# A nanobody against a DUF1801 domain: substitutions at the interface

The target, a DUF1801 domain-containing protein from the Bacteroidota/Chlorobiota group: MTILDQYLKTIPASHHELVQFLDSVITGAAPMLTSSLKWSNLTYGASKNACAIVTHKNHVNLQFFQGAHLNDPQSLLMGTGKDMRHIKYASVDEIDAEYVAILLHQAISR

The starting nanobody: QVQLQESGGGLVMTGGSLRLSCAVSGRYVYVFGMAWFRQAPGKEREFVSGMTFVEKDTYSADSVKDRFTISRDKTKNTVYLQMNSLKPEDTAVYYCAAFAVYETTVSTSPGDYDYWGQGTQVTVSS

Backbone model:
Amino acid sequence: MTILDQYLKTIPASHHELVQFLDSVITGAAPMLTSSLKWSNLTYGASKNACAIVTHKNHVNLQFFQGAHLNDPQSLLMGTGKDMRHIKYASVDEIDAEYVAILLHQAISR
Amino acid sequence: QVQLQESGGGLVMTGGSLRLSCAVSGRYVYVFGMAWFRQAPGKEREFVSGMTFVEKDTYSADSVKDRFTISRDKTKNTVYLQMNSLKPEDTAVYYCAAFAVYETTVSTSPGDYDYWGQGTQVTVSS
Repeated sequence: MTILDQYLKTIPASHHELVQFLDSVITGAAPMLTSSLKWSNLTYGASKNACAIVTHKNHVNLQFFQGAHLNDPQSLLMGTGKDMRHIKYASVDEIDAEYVAILLHQAISR
Repeated sequence: QVQLQESGGGLVMTGGSLRLSCAVSGRYVYVFGMAWFRQAPGKEREFVSGMTFVEKDTYSADSVKDRFTISRDKTKNTVYLQMNSLKPEDTAVYYCAAFAVYETTVSTSPGDYDYWGQGTQVTVSS
């Protein structure tokens, strides 16, 4: 049983497809990252955390731990914290996978 | 998990045109690029044209680069091969292939592709 399978068991089935698709984008874009469950979130990192999938009742966030420091020309990153930002998704077709890969490559370079 | 389905093959006269389509299905996996390969009877599978989706790199074999164009409709999760000025030597089974790991440039090696379609026959008659 993968870490992804464990995480899916903890969230509503209505979000499984969205989370599975995000996982494929993250793992394909950055195969050096490993996944784990941290703070009940599906967290991806190497020497430090890069991003996490955070599931809410009606949406799923892709969270970037250093999101405030990423170049985001489409202004998709949301949040007011010191470093952390996120993108909010309600469905698979809202995901711009290529833009996510571009943001993620910046995150892992830091 | 990922399924690739080619369509658009058929019989066409020399000088004619065809447009091949490859639809990606599989709601759980994003692919980072796609390519077309072809195999004529008695020959090895050869690269035709490909593209990467993040860098949008495109590359076509010299034998087809002036006649074939690869394109993508992101909203339909579909890649196309527009084949113009077809010749009898273009007769082959055309395969769509995809890779699931990020790359900056197109690979011409079949071994670098993770998923393959079943193929569609293109026959160019004189």

The site is mostly helical, with target F21, V25, G28, A29 and A97 forming a nonpolar patch flanked by acidic E17, D93, D96 and E98. Numbering runs sequentially along each chain rather than by an antibody scheme, and residues belong to the nanobody unless marked as the target's. Every structure and effect here is computed, not measured.

## CDR contacts across the site

Q: V54 in CDR2 rests against target E98, and Y102 in CDR3 against target A29 and H105. Would swapping the starting design for V54R+Y102S improve predicted binding?

A: No, it is a large setback. R54 lies against target A101 and I102 without pairing with E98. S102 keeps a backbone hydrogen bond to target G28 but loses the ring's packing. Either change could be responsible.

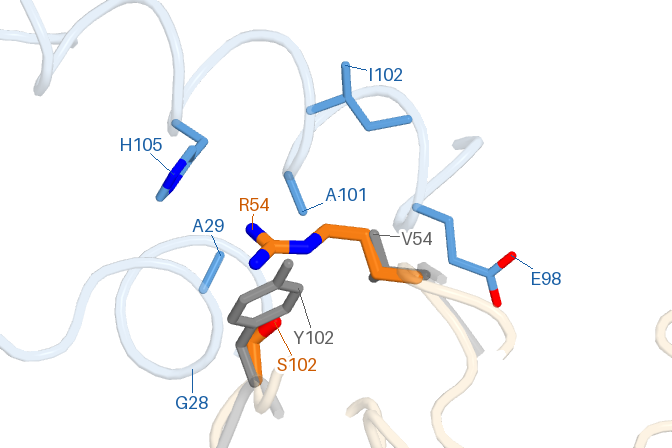
V54R+Y102S near target G28, A29, E98, A101, I102 and H105, with old side chains gray, new ones orange and target residues blue. Throughout, dashed lines are the polar contacts of just the one model drawn; the text goes by what most predictions agree on, which may be fewer bonds.

Q: V29 in CDR1 grazes target F21 and S24. Is V29T predicted to strengthen or weaken binding?

A: To strengthen it, and this becomes the running best. The contacts stay equally faint and offer no explanation. Threonine may preserve valine's branched shape while adding useful polarity.

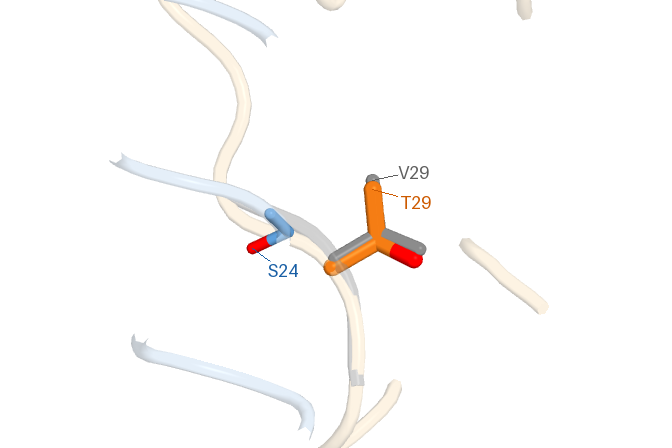
V29T beside target S24.

Q: In CDR1, R27 forms a salt bridge with target E17, and F32 covers target V25, G28 and A29. Is R27Q+F32E predicted to be better, worse or the same?

A: Much worse. Neither new residue holds a contact, and Y30 shifts off target F21 and E98. Glutamine cannot form the salt bridge, and glutamate probably suits the nonpolar patch poorly.

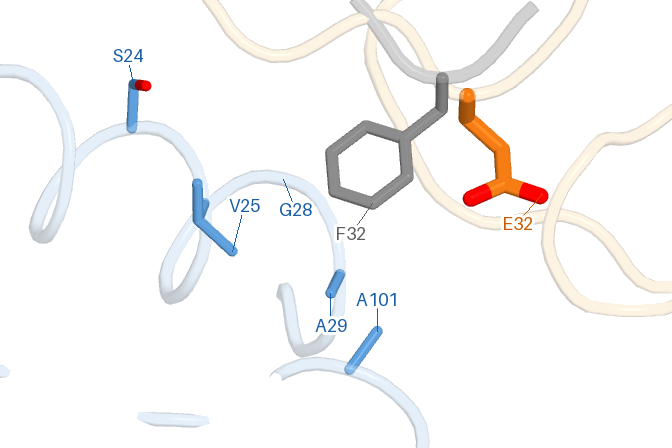
F32E with target V25, G28 and A29.

Q: Besides R27's salt bridge, Y30 in CDR1 lies against target F21, V25, A97 and E98, and F53 in CDR2 meets target E98. Is R27I+Y30I+F53W likely to hurt the interaction?

A: Yes, it likely hurts badly, and no reliable pose emerges. Losing both a charge pair and a central ring could explain it, though the bulkier tryptophan may contribute.

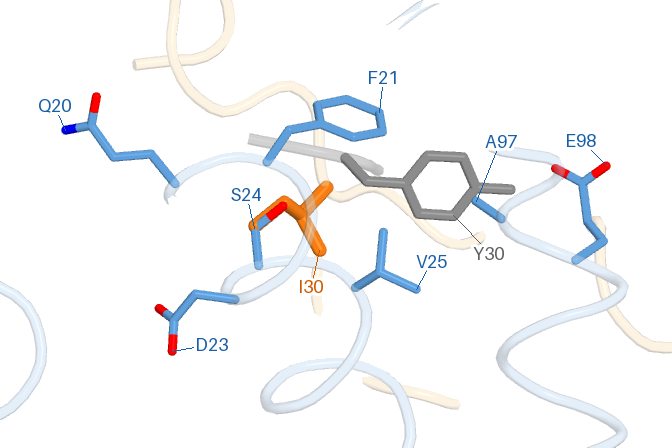
Y30I overlaid on the earlier pose, with target F21, V25, A97 and E98.

Q: T29 skims target F21 and S24. In CDR3, A100 brushes target G28 and G111 makes no lasting contact. Does predicted binding get worse or better with T29V+A100V+G111E?

A: Far worse, although the contacts look unchanged. Undoing V29T probably costs something, and the other substitutions might disturb CDR3's shape.

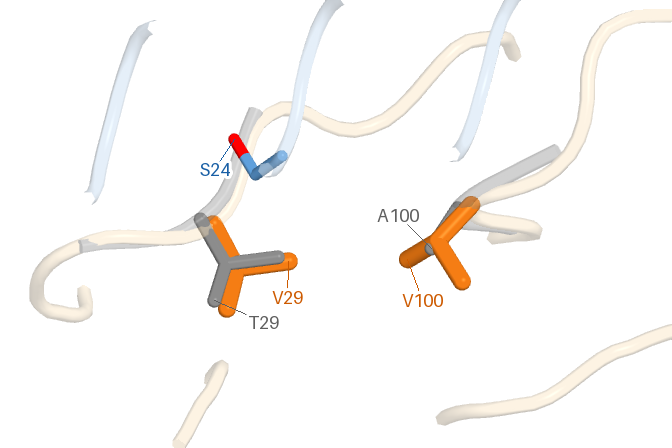
T29V+A100V, with target S24.

Q: Y30 also hydrogen-bonds to target E98 and, through its backbone, to target S24, while Y102 lies on target A29 and H105. Can Y30I+Y102F out-bind the running best in the prediction?

A: No, it falls short. F102 keeps the tyrosine's contacts, but I30 loses both hydrogen bonds and no longer reaches target A97 or E98. Y28 and F32 also change contacts. The shorter side chain at 30 is the likelier cause.

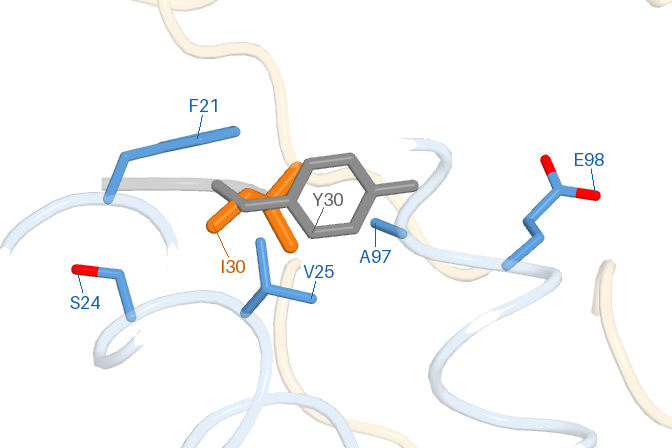
Y30I among target F21, S24, V25, A97 and E98.

Q: T29 sits at the edge of target F21 and S24, and F32 on target V25, G28 and A29. Would moving to T29H+F32T improve predicted binding?

A: No, it is a major setback, with no dependable pose. Threonine is probably too small to cover the patch as F32 does, though H29 may share the blame.

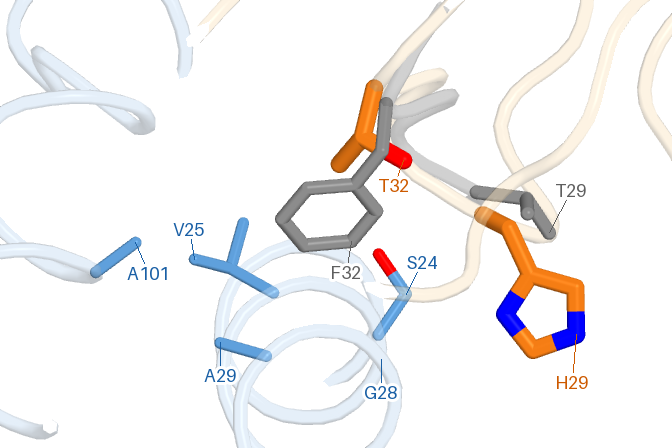
T29H+F32T overlaid on the earlier pose, with target S24, V25, G28 and A29.

Q: Y28 in CDR1 leans on target E17 and Q20, F53 meets target E98, and V101 in CDR3 grazes target G28 and P31. Is Y28D+F53L+V101Y predicted to strengthen or weaken binding?

A: To weaken it greatly, leaving the placement uncertain. Aspartate near target E17 may be repelled, but its effect cannot be separated from the others.

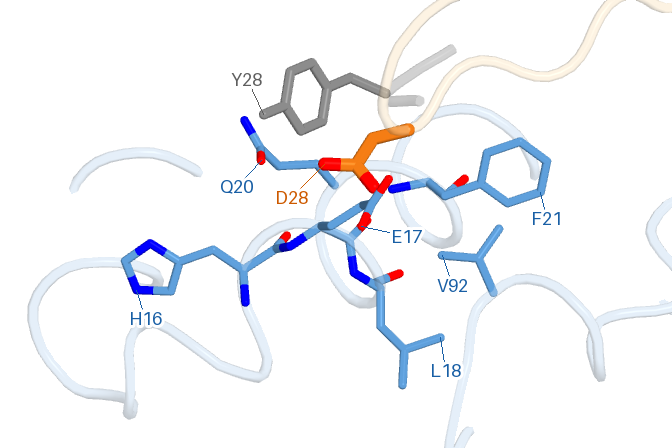
Y28D overlaid on the earlier pose, with target E17, Q20 and F21.

Q: Y28G+F53L+Y102F changes the rings against target E17 and Q20, E98, and A29 and H105, respectively. Is it expected to be better, worse or the same?

A: Much worse, again without a trustworthy pose. F102 has kept its contacts before, so suspicion falls on the flexible glycine at 28 or the lost ring at 53.

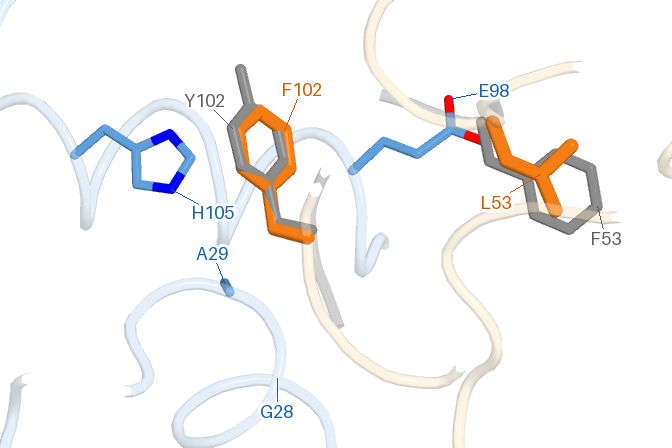
F53L+Y102F with target G28, A29, E98 and H105.

## CDR1's aromatic residues and the CDR3 fringe

Q: Y30 spans the nonpolar patch and hydrogen-bonds to target E98, while T104 in CDR3 has no stable contact. Is Y30F+T104A likely to hurt the interaction?

A: No, it should actually help, and it becomes the running best. F30 keeps the packing and the backbone bond to target S24, losing only the hydrogen bond to E98. A104 stays clear of the target. The ring seems to matter more than its hydroxyl, though either substitution could supply the gain.

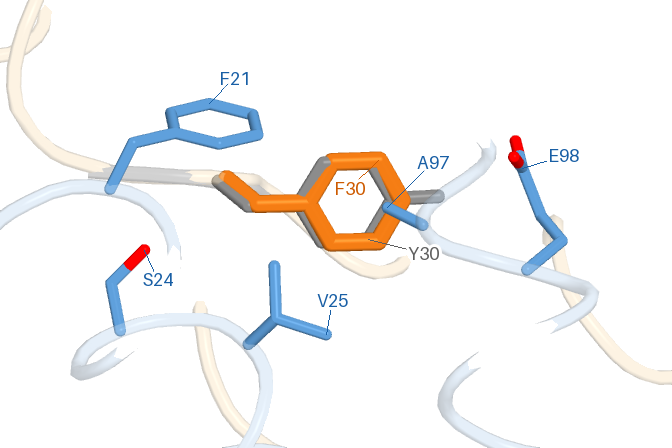
Y30F among target F21, S24, V25, A97 and E98.

Q: A100 and V101 brush target G28, and V101 also target P31. Does predicted binding get worse or better with A100T+V101Q?

A: Most likely neither, so the running best stays. Both new residues remain peripheral, which probably lets them tolerate polar side chains. V54 picks up target A101 without evident benefit.

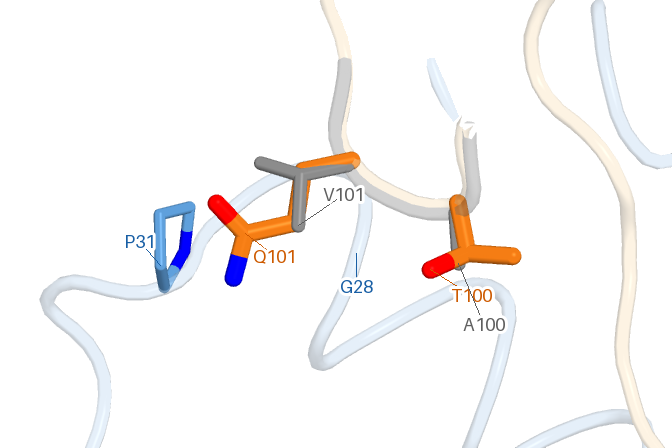
A100T+V101Q near target G28 and P31.

Q: Y28 rests on target E17 and Q20, A100 grazes target G28, and V106 in CDR3 holds no contact. Is Y28R+A100Q+V106I expected to out-bind the running best?

A: Yes, and it takes over. R28 keeps the packing and adds a hydrogen bond to target Q20. R27 gains a salt bridge with target D93, and V54 reaches target I102. Q100 and I106 add no contacts, so arginine near this acidic edge is the plausible, though unisolated, cause.

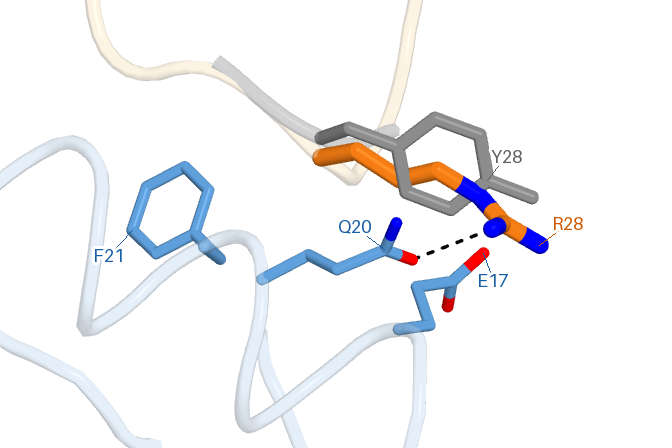
Y28R beside target E17, Q20 and F21.

Q: F32 covers target V25, G28 and A29. Would adopting F32V alone improve predicted binding?

A: No, it is a severe setback, and the pose becomes unreliable. Valine is nonpolar too, so the patch apparently needs phenylalanine's size or flat face.

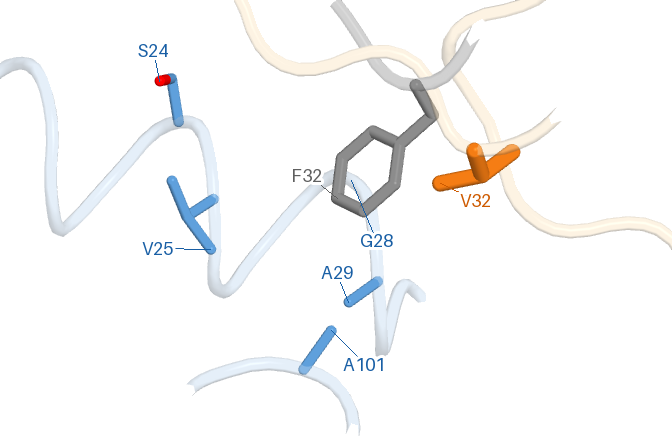
F32V with target V25, G28 and A29.

Q: T29 skims target F21 and S24, while F30 stretches from target F21 to E98. Is T29V+F30P predicted to strengthen or weaken binding?

A: To weaken it. V29 keeps its faint contacts, but P30 misses target A97 and E98 and loses the bond to target S24, plausibly because proline lacks a backbone NH. R27 also lets go of target E17, and R28 loses its hydrogen bond.

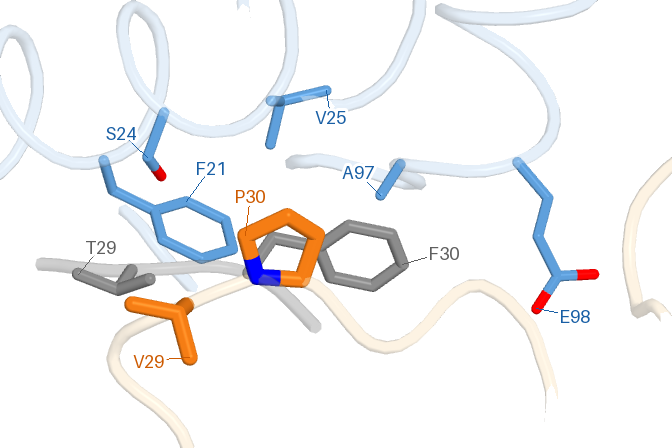
T29V+F30P with target F21, S24, V25, A97 and E98.

## CDR1 and CDR2 around the acidic flanks

Q: R27 pairs with target E17 and D93, and F53 lies on target E98. Is R27E+F53L predicted to be better, worse or the same?

A: Far worse. L53 keeps its contact, but E27 brings negative charge near target E17, making repulsion the likely problem. R28 leaves target Q20 to pair with E17, and F30 loses its backbone bond.

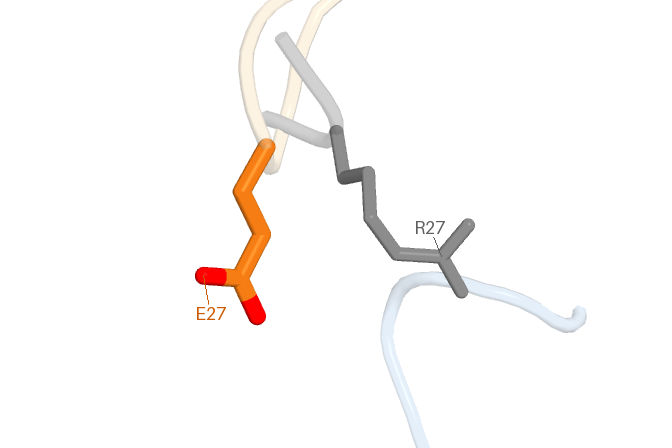
R27E with the old binder overlaid on the new pose, and no target residue close enough to draw.

Q: T29 only lightly meets target F21 and S24. Is T29S likely to hurt the interaction?

A: Yes, it likely does. S29 loses contact, R27 loses target D93, and R28 leaves target Q20, while F30 and F32 gain some packing. Since valine and serine both trail threonine, its branch and hydroxyl may together set the loop's shape.

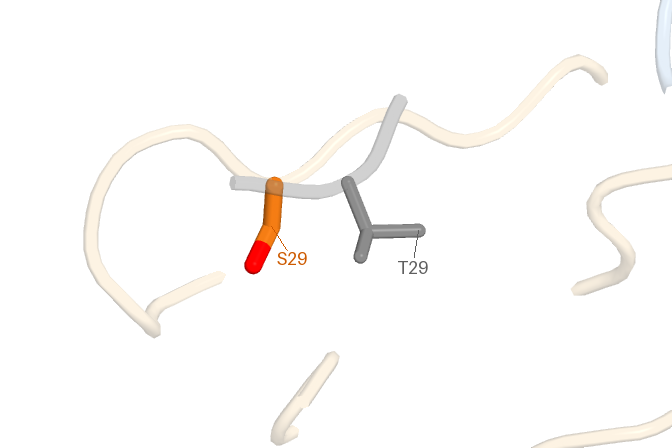
T29S with the old binder overlaid on the new pose, and no target residue within drawing range.

Q: T29 borders target F21 and S24, and V54 nestles against target E98 and I102. Does predicted binding get worse or better with T29I+V54G?

A: Much worse, with no credible pose. Isoleucine drops the hydroxyl at 29 and glycine removes the side chain at 54, and either might matter.

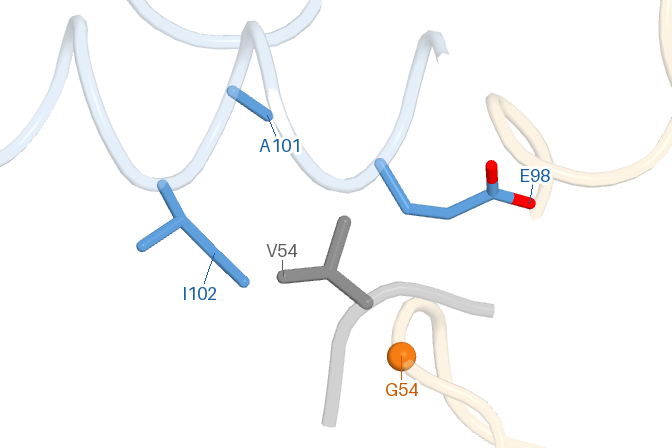
V54G overlaid on the earlier pose, with target E98, A101 and I102.

Q: R27 bridges target E17 and D93, while F30 and F32 cover the nonpolar patch. Can R27K+F30L+F32V out-bind the running best in the prediction?

A: No, it falls far short, and its position is uncertain. F32V is damaging enough alone, so this says little about K27 or L30.

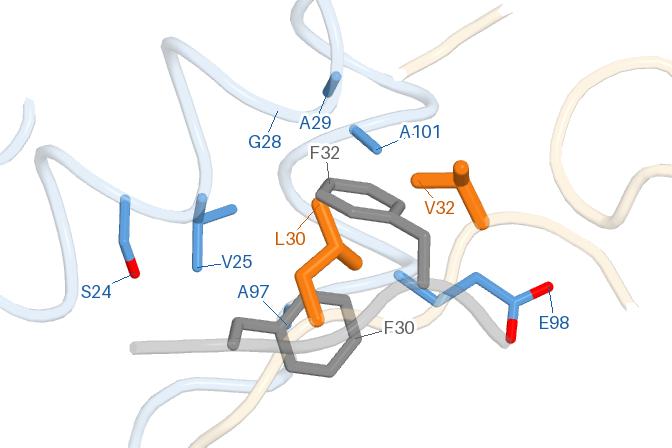
F30L+F32V with target V25, G28, A29, A97 and E98.

## What this target wants

The best design carries Y28R+V29T+Y30F+A100Q+T104A+V106I, and has a confident modelled interface and far better predicted binding than the start: QVQLQESGGGLVMTGGSLRLSCAVSGRRTFVFGMAWFRQAPGKEREFVSGMTFVEKDTYSADSVKDRFTISRDKTKNTVYLQMNSLKPEDTAVYYCAAFQVYEATISTSPGDYDYWGQGTQVTVSS

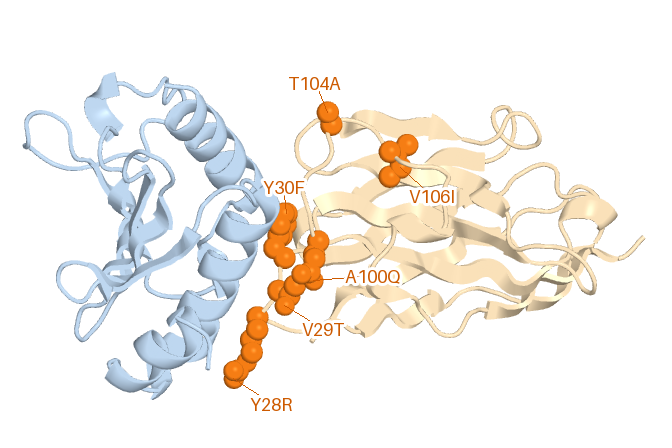
The final complex, with the target pale blue, the nanobody pale orange and side chains that differ from the start as orange spheres.

The predictions favor an interface carried by CDR1. Aromatic rings at 30 and 32 cover target F21, V25, G28, A29 and A97, with a backbone NH at 30 available for target S24. Arginines at 27 and 28 suit target E17, D93 and Q20. Threonine does best at 29 despite its marginal contact.

Around this core, the favored design keeps F53 and V54 against target E98, framework R72 and K74 paired with the acidic E98 and D96 flank, and a ring at 102 against target A29 and H105. The evidence here is weaker, since none is changed alone. Positions 100 and 101 accept polar side chains.

The predictions argue against shrinking the ring at 32 and, from combined substitutions, against acidic residues at 27, 28 or 32, nonaromatic residues at 30, and glycine at 28 or 54.